# Antibody design against an HTH cro/C1-type domain-containing protein

Target, an HTH cro/C1-type domain-containing protein: MVKVADLPSFDMAESLKTEEDIVMYLNMVLEDNDPAELAHALGVIAKARGMTQIANDAGIGREALYKALRQNSAPRFDTINRVVNAIGLKLTIQAP

Starting Fv, with heavy (HC) and light (LC) chains each numbered sequentially: VH: QVQLVQSGAEVKKPGASVKVSCKASGYRKKFVYINWMRQAPGQGLEWMGWINLDSGRTKYADKFQGRVTFTLDTSISTAYMELSRLRSDDTAVYYCARTRGFSYKKEYWGQGTLVTVSS VL: DVVMTQSPLSLPVTLGQPASISCRSSQSVDEDDPFHSFHWYLQKPGQSPQLLIYKVSNRYSGVPDRFSGSGSGTDFTLKISRVEAEDVGVYYCMQDDNGLLTFGQGTKLEIK

Modelled complex:
Amino acid sequence: MVKVADLPSFDMAESLKTEEDIVMYLNMVLEDNDPAELAHALGVIAKARGMTQIANDAGIGREALYKALRQNSAPRFDTINRVVNAIGLKLTIQAP
Amino acid sequence: QVQLVQSGAEVKKPGASVKVSCKASGYRKKFVYINWMRQAPGQGLEWMGWINLDSGRTKYADKFQGRVTFTLDTSISTAYMELSRLRSDDTAVYYCARTRGFSYKKEYWGQGTLVTVSS
Amino acid sequence: DVVMTQSPLSLPVTLGQPASISCRSSQSVDEDDPFHSFHWYLQKPGQSPQLLIYKVSNRYSGVPDRFSGSGSGTDFTLKISRVEAEDVGVYYCMQDDNGLLTFGQGTKLEIK
Repeated sequence: MVKVADLPSFDMAESLKTEEDIVMYLNMVLEDNDPAELAHALGVIAKARGMTQIANDAGIGREALYKALRQNSAPRFDTINRVVNAIGLKLTIQAP
Repeated sequence: QVQLVQSGAEVKKPGASVKVSCKASGYRKKFVYINWMRQAPGQGLEWMGWINLDSGRTKYADKFQGRVTFTLDTSISTAYMELSRLRSDDTAVYYCARTRGFSYKKEYWGQGTLVTVSS
Repeated sequence: DVVMTQSPLSLPVTLGQPASISCRSSQSVDEDDPFHSFHWYLQKPGQSPQLLIYKVSNRYSGVPDRFSGSGSGTDFTLKISRVEAEDVGVYYCMQDDNGLLTFGQGTKLEIK
């Protein structure tokens, strides 16, 4: 019933199928230097991969993940890093 | 910067079709949706659907399902909305907008295209 | 079908006075879902609509701090602390439910 309709409606996942897509998206967002945009982007990726699995892999509760990635959120760097690692990525520093 | 430029006003007879263009410039097509809205004279905004600029996948509002088609010409970064079997109550200003999904701070609207359907 | 009901539909206001616009949704907005959101738009005379307040309470770039949004669930409010001449236009609430967009019928704000 409602479940089947919900799956086709998450079209953004179709743009985030590969690791390269996710990296491109996150780098684009990071150029804006806006914590709220970053929190949103991590939410998009987490929904595409599965919120429960990302929460488990990040070592935080599912509710805590939702709250951390909620609109207007300015999540702690520790939380950002855990979610990025749970997605299968690693934050690194590069010279310009 | 990012701009959405729509085609000019159109006058159509009932039963015809209209195709409105929306040229997007100054941004990449990845992670972008174009939404289509319309506004009849003196009335409010009405959502018609969206198209994913990267994949060409579409979603149509139930009211317009079967009469509206969204397409892309990626070579010129242009989205199209075609509405068929026009009626006088399809007279409206039609808007395209780059809206959120992937970014909730970057929203841009076209200038609108008046479509007049008169017998 | 989601229905967004605005009140009032016509809002004459004296310059410098406060204004308040309500929006009630037939479907509760789940703020914990990052893809389920509520917004306010302003359409000034002769212009395209523009985003005013996103995700309930956040002012879009360039929006003065006299505008504020609040609410949750099914009930949302837009407030203008002191109306100025440039605030004239039609205000719309909008709900985005995972890419399914619904607008309210609009509130026309006029200076009386």

Every structure and effect on binding here comes from computation, not experiment.

## Round 1

What does HC R57N do to binding?

It is predicted to be harmless. Arginine forms a salt bridge with target D11 and lies against E14, whereas asparagine only hydrogen-bonds to D11. A neutral polar group seems sufficient here. The starting design remains the current lead.

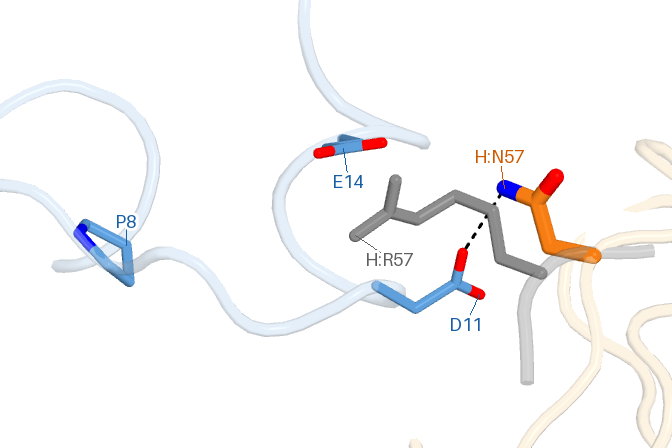
HC R57N beside target D11 and E14, with the old side chain gray, the new one orange and target residues blue. In every panel, a dashed line is a polar contact in that particular model; only those that persist from model to model count as bonds in the text.

## Round 2

How does LC F35Y fare?

Predicted affinity is higher. Either ring in this CDR-L1 position rests against target F10, M12, V44 and K47, but tyrosine also hydrogen-bonds to the V44 backbone. Adding that bond while preserving the packing probably explains the gain. This becomes the current lead.

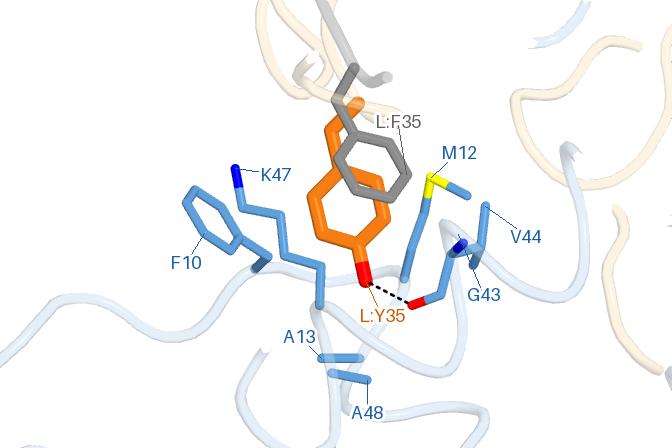
LC F35Y among target F10, M12, V44 and K47.

## Round 3

What follows from HC F31M+R57S+F102Y+K105R?

The combination is predicted to be harmful and is dropped. The antibody shifts on the target. HC M31 reaches target M12 and L16 but gives up S15, D21, M24 and M28, while HC Y102 loses target S15, L16 and Y25. HC S57 lets go of target D11 and E14. HC R105 adds a salt bridge to target E37, apparently too little compensation, though no single swap can be blamed.

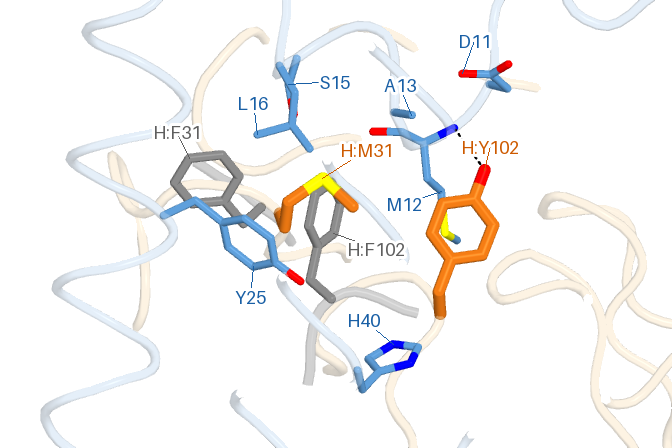
HC F31M+F102Y near target M12, L16, Y25 and H40.

## Round 4

What happens with HC R28S+K29F+R57N and LC V29I?

Together they are predicted to be helpful, and all join the current lead. HC S28 loses arginine's contact with target M28, and HC N57 again trades the salt bridge to target D11 for a hydrogen bond. Neither chain's position 29 holds a lasting target contact. Elsewhere, HC R100 picks up target M28 and a salt bridge to D32, and HC F31 gains target L16. The benefit may therefore be indirect, and its source is not isolated.

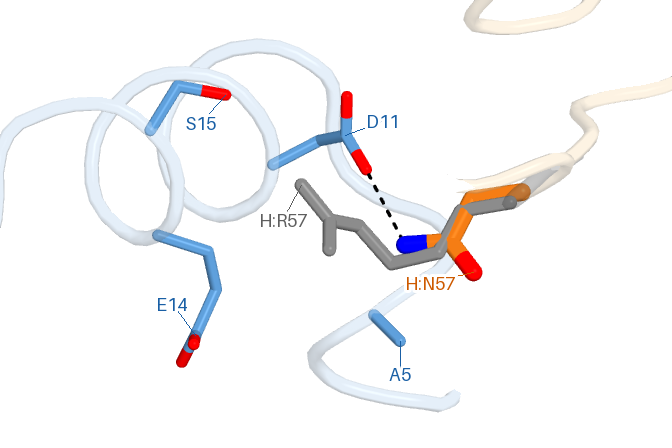
HC R57N with target D11, E14 and S15.

## Round 5

How does the design respond to HC N52R+R100N and LC D32H+L100F?

Predicted affinity is much lower, so the set is discarded. HC R52 gains a salt bridge to target D11, but HC N100 and the unchanged HC K106 no longer pair with target D32. LC H32 touches target R70 without aspartate's charge pairing, and LC F100 makes no stable target contact. The lost salt bridges are a plausible cause.

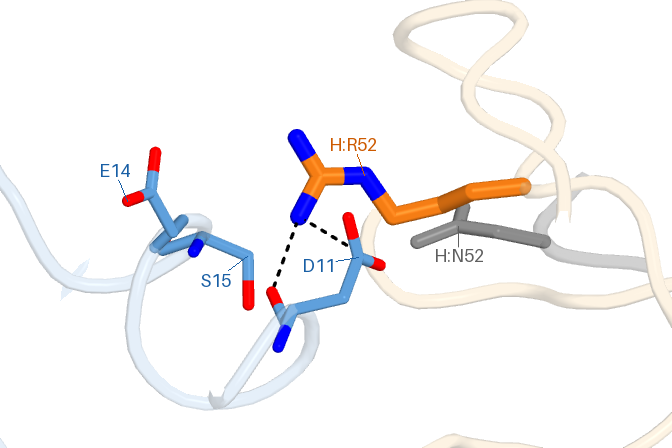
HC N52R beside target D11, E14 and S15.

## Round 6

What is the effect of HC F29L+N52S+N57R and LC Y35F?

These swaps are predicted to be very harmful and are not kept. LC F35 lacks the hydroxyl that bonds to the target V44 backbone. HC S52 only grazes target D11, although HC R57 restores a salt bridge there, and HC L29 stays off the target. The missing hydroxyl fits Round 2 but may not account for so large a drop.

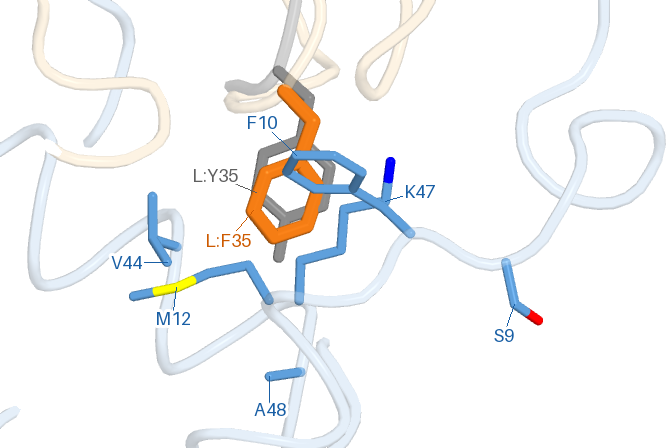
LC Y35F among target M12, V44 and K47.

## Round 7

Does LC P34M change anything?

Predicted affinity stays about level, and the current lead stands. Methionine keeps proline's backbone hydrogen bond to target H40 and its packing against G43, V44 and K47, then extends to Y66, L69 and R70. The contacts do not explain why this extra reach earns nothing.

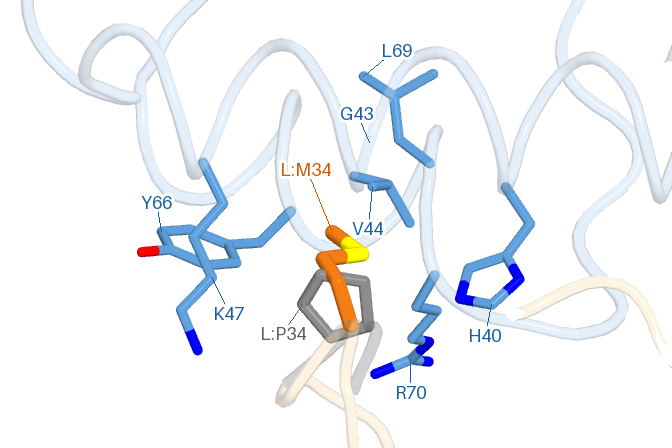
LC P34M with target H40, V44, K47, Y66 and R70.

## Round 8

What comes of HC F29I+F31Y+F102W and LC Y54T?

The result is far lower predicted affinity, and the set is dropped. HC Y31 hydrogen-bonds to the target D21 backbone but loses L16 and M24. HC W102 packs more fully, against target M12, Y25, H40 and V44. LC T54 loses faint contacts with target D34 and E37, and HC I29 makes none that last. A hydroxyl at HC 31 may suit the hydrophobic patch poorly, but the swaps cannot be separated.

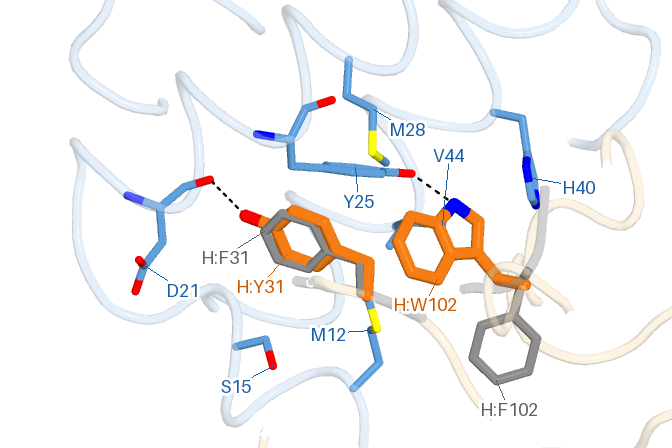
HC F31Y+F102W near target M12, D21, Y25 and V44.

## Round 9

How does LC V56I compare with the current lead?

It is predicted to be harmless, but is not adopted. Neither side chain steadily touches the target. Hydrogen bonds gained elsewhere, to target E37 and Q71, may offset the lost salt bridge between LC E31 and target R70.

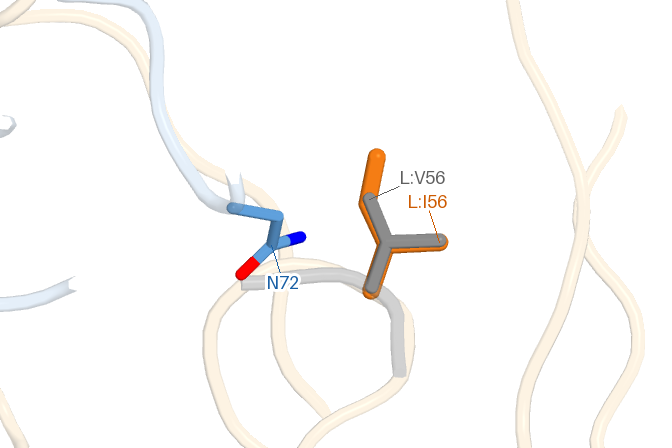
LC V56I near target N72.

## Round 10

What does LC K55Y do?

Predicted affinity is lower, so lysine stays. Tyrosine keeps the contacts with target H40 and Q71 but replaces the E37 salt bridge with a hydrogen bond. Both this position and LC N58 also lose their bonds to target N72. A positive charge appears to suit this spot beside the target's glutamate.

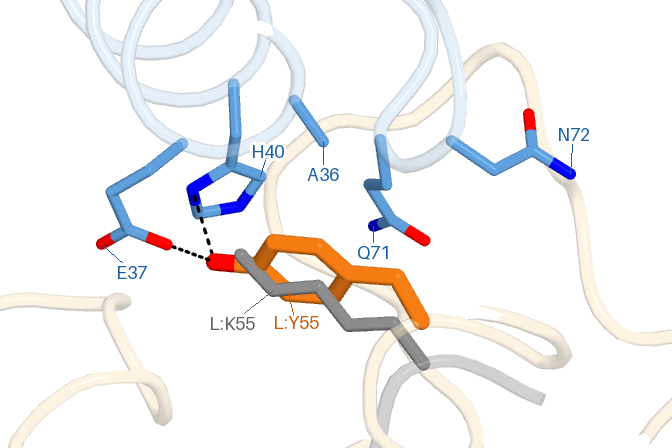
LC K55Y among target E37, H40, Q71 and N72.

## Round 11

How do HC Y33I+T58H and LC E31Y+Y54K fare?

They are predicted to be strongly harmful and are set aside. HC I33 loses tyrosine's hydrogen bond and packing with target D11, and HC H58 loses a marginal contact with target D6. LC Y31 rests on target Q71 in place of the salt bridge to R70. LC K54 gains a salt bridge to target E37, which seemingly cannot cover the combined losses.

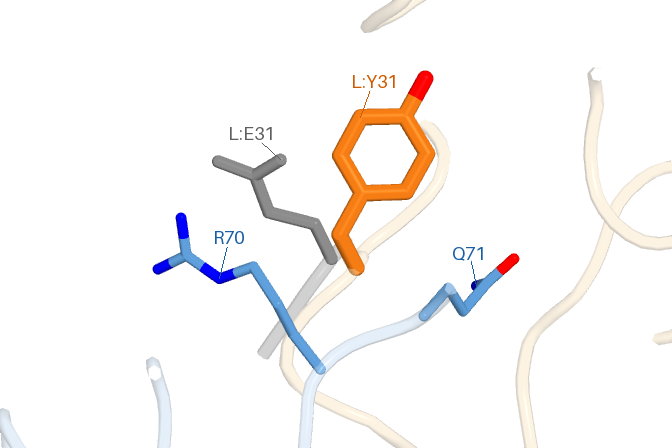
LC E31Y beside target R70 and Q71.

## Round 12

What happens with HC N52D?

Predicted affinity is essentially unchanged, and asparagine stays. Aspartate hydrogen-bonds to target S15 instead of D11, perhaps because like charges repel. HC Y33 also leaves target D11 for M12 and S15, suggesting that this polar network can change partners at little cost.

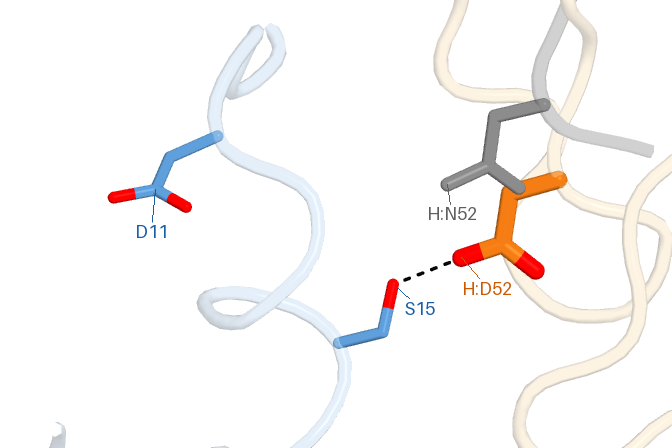
HC N52D beside target D11 and S15.

## Round 13

What is the effect of HC F31N?

This swap is predicted to be very harmful and is rejected. Phenylalanine in CDR-H1 spreads across target M12, S15, L16, M24, Y25 and M28. Asparagine offers only a hydrogen bond to target S15. A small polar side chain most likely leaves this largely hydrophobic patch poorly covered.

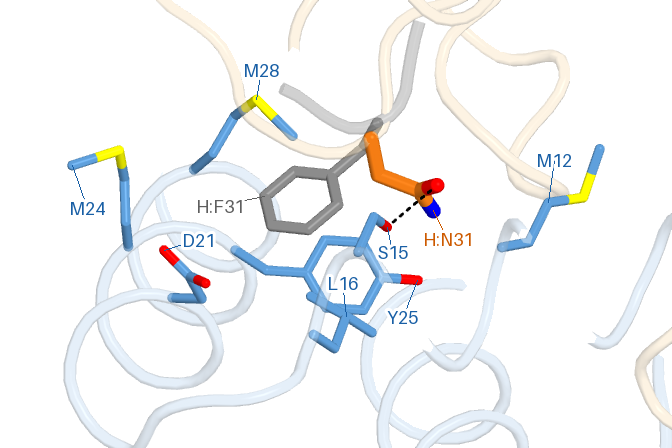
HC F31N among target M12, S15, L16, M24, Y25 and M28.

## Round 14

What follows from HC F29K+N52S+K106R and LC S37V?

The set is predicted to be harmless, leaving the current lead in place. HC S52 keeps the hydrogen bond to target D11, HC R106 pairs with target E31 as well as D32, and LC V37 settles against target Q71. HC K29 stays off the target. Losses may balance the gains, since HC F31 leaves target M28 and HC R100 no longer pairs with target D32.

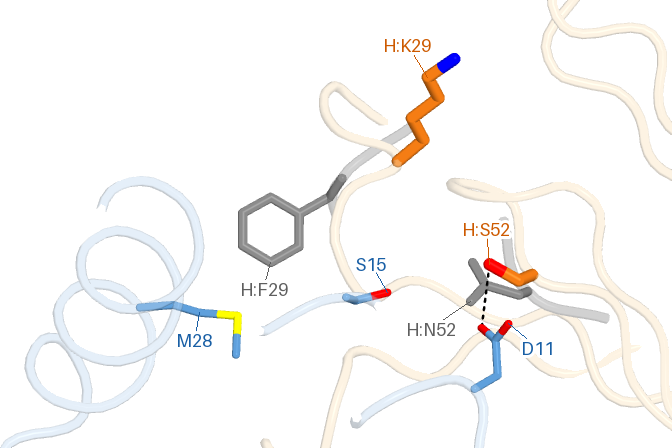
HC F29K+N52S with target D11, S15 and M28.

## Round 15

Does LC H36N matter?

Predicted affinity hardly moves, and histidine is retained. Both residues hydrogen-bond to target Q71 through their backbone, which probably explains why the side chain can change.

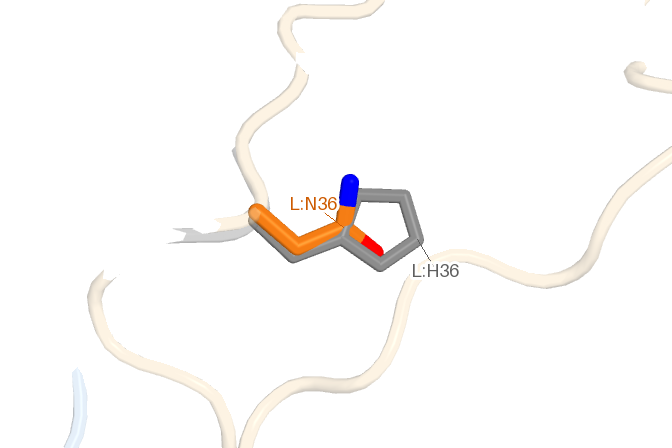
LC H36N, with no target residue close enough to be drawn.

## Round 16

How does the design respond to HC G101L?

The swap is predicted to be helpful and enters the current lead. Glycine in CDR-H3 only brushes target M12. Leucine packs against target M12, L16 and Y25, and its backbone hydrogen-bonds to Y25. Meanwhile, HC Y33 and HC W50 move from target D11 to M12. Fuller coverage of the hydrophobic patch shared with HC F31 is the likely benefit.

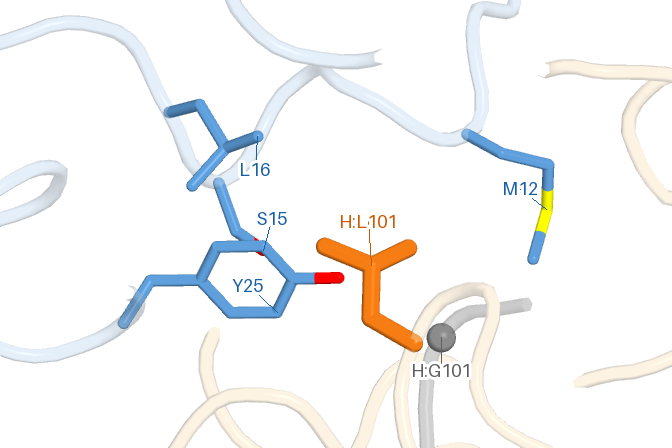
HC G101L among target M12, S15, L16 and Y25.

## Round 17

What comes of LC P34A?

It is predicted to be harmless and is not carried forward. Alanine loses target K47 but keeps G43, V44 and the backbone hydrogen bond to H40. As with methionine, preserving those shared contacts appears to be enough.

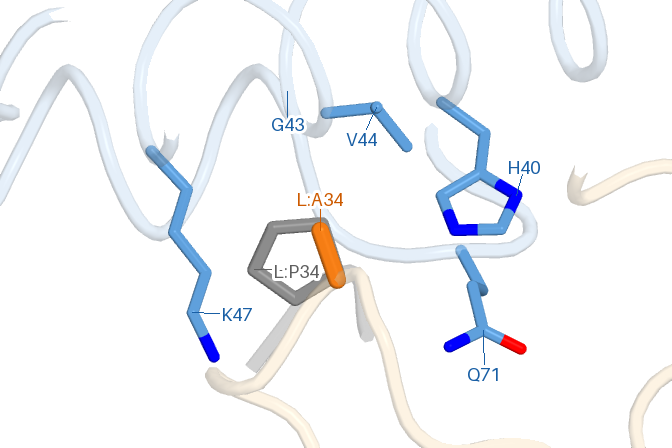
LC P34A near target H40, G43, V44 and K47.

## The best design

The Round 16 design is best overall, with much higher predicted affinity than the start. It carries HC R28S+K29F+R57N+G101L and LC V29I+F35Y.

Final sequence: VH: QVQLVQSGAEVKKPGASVKVSCKASGYSFKFVYINWMRQAPGQGLEWMGWINLDSGNTKYADKFQGRVTFTLDTSISTAYMELSRLRSDDTAVYYCARTRLFSYKKEYWGQGTLVTVSS VL: DVVMTQSPLSLPVTLGQPASISCRSSQSIDEDDPYHSFHWYLQKPGQSPQLLIYKVSNRYSGVPDRFSGSGSGTDFTLKISRVEAEDVGVYYCMQDDNGLLTFGQGTKLEIK

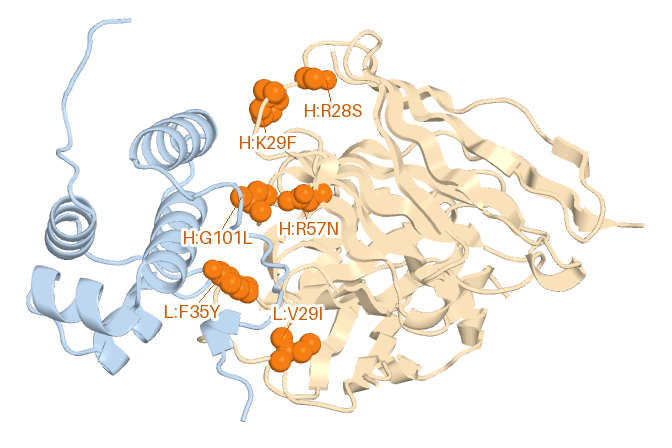
The final complex, with the target pale blue, the binder pale orange and side chains that differ from the start as orange spheres.

## What this target wants

The predictions favor hydrophobic cover for target M12, L16, M24, Y25 and M28, supplied by phenylalanine at HC 31 and leucine at HC 101. Against target V44 and K47, they prefer tyrosine to phenylalanine at LC 35, although its hydrogen bond is not seen in the final model.

Around this core, the favored designs match charges. LC K55 meets target E37, while HC R100, K105 and K106 face target D32 and D34. The acidic LC E31, D32 and D33 face target R70 and K47. Of these binder positions, only LC 55 is tested alone.

The models tolerate the single swaps tried at HC 52 and 57 and LC 34, 36 and 56, without rewarding them. They argue against a small polar residue at HC 31, against replacing the charge at LC 55 and, less directly, against combinations that strip away the surrounding salt bridges.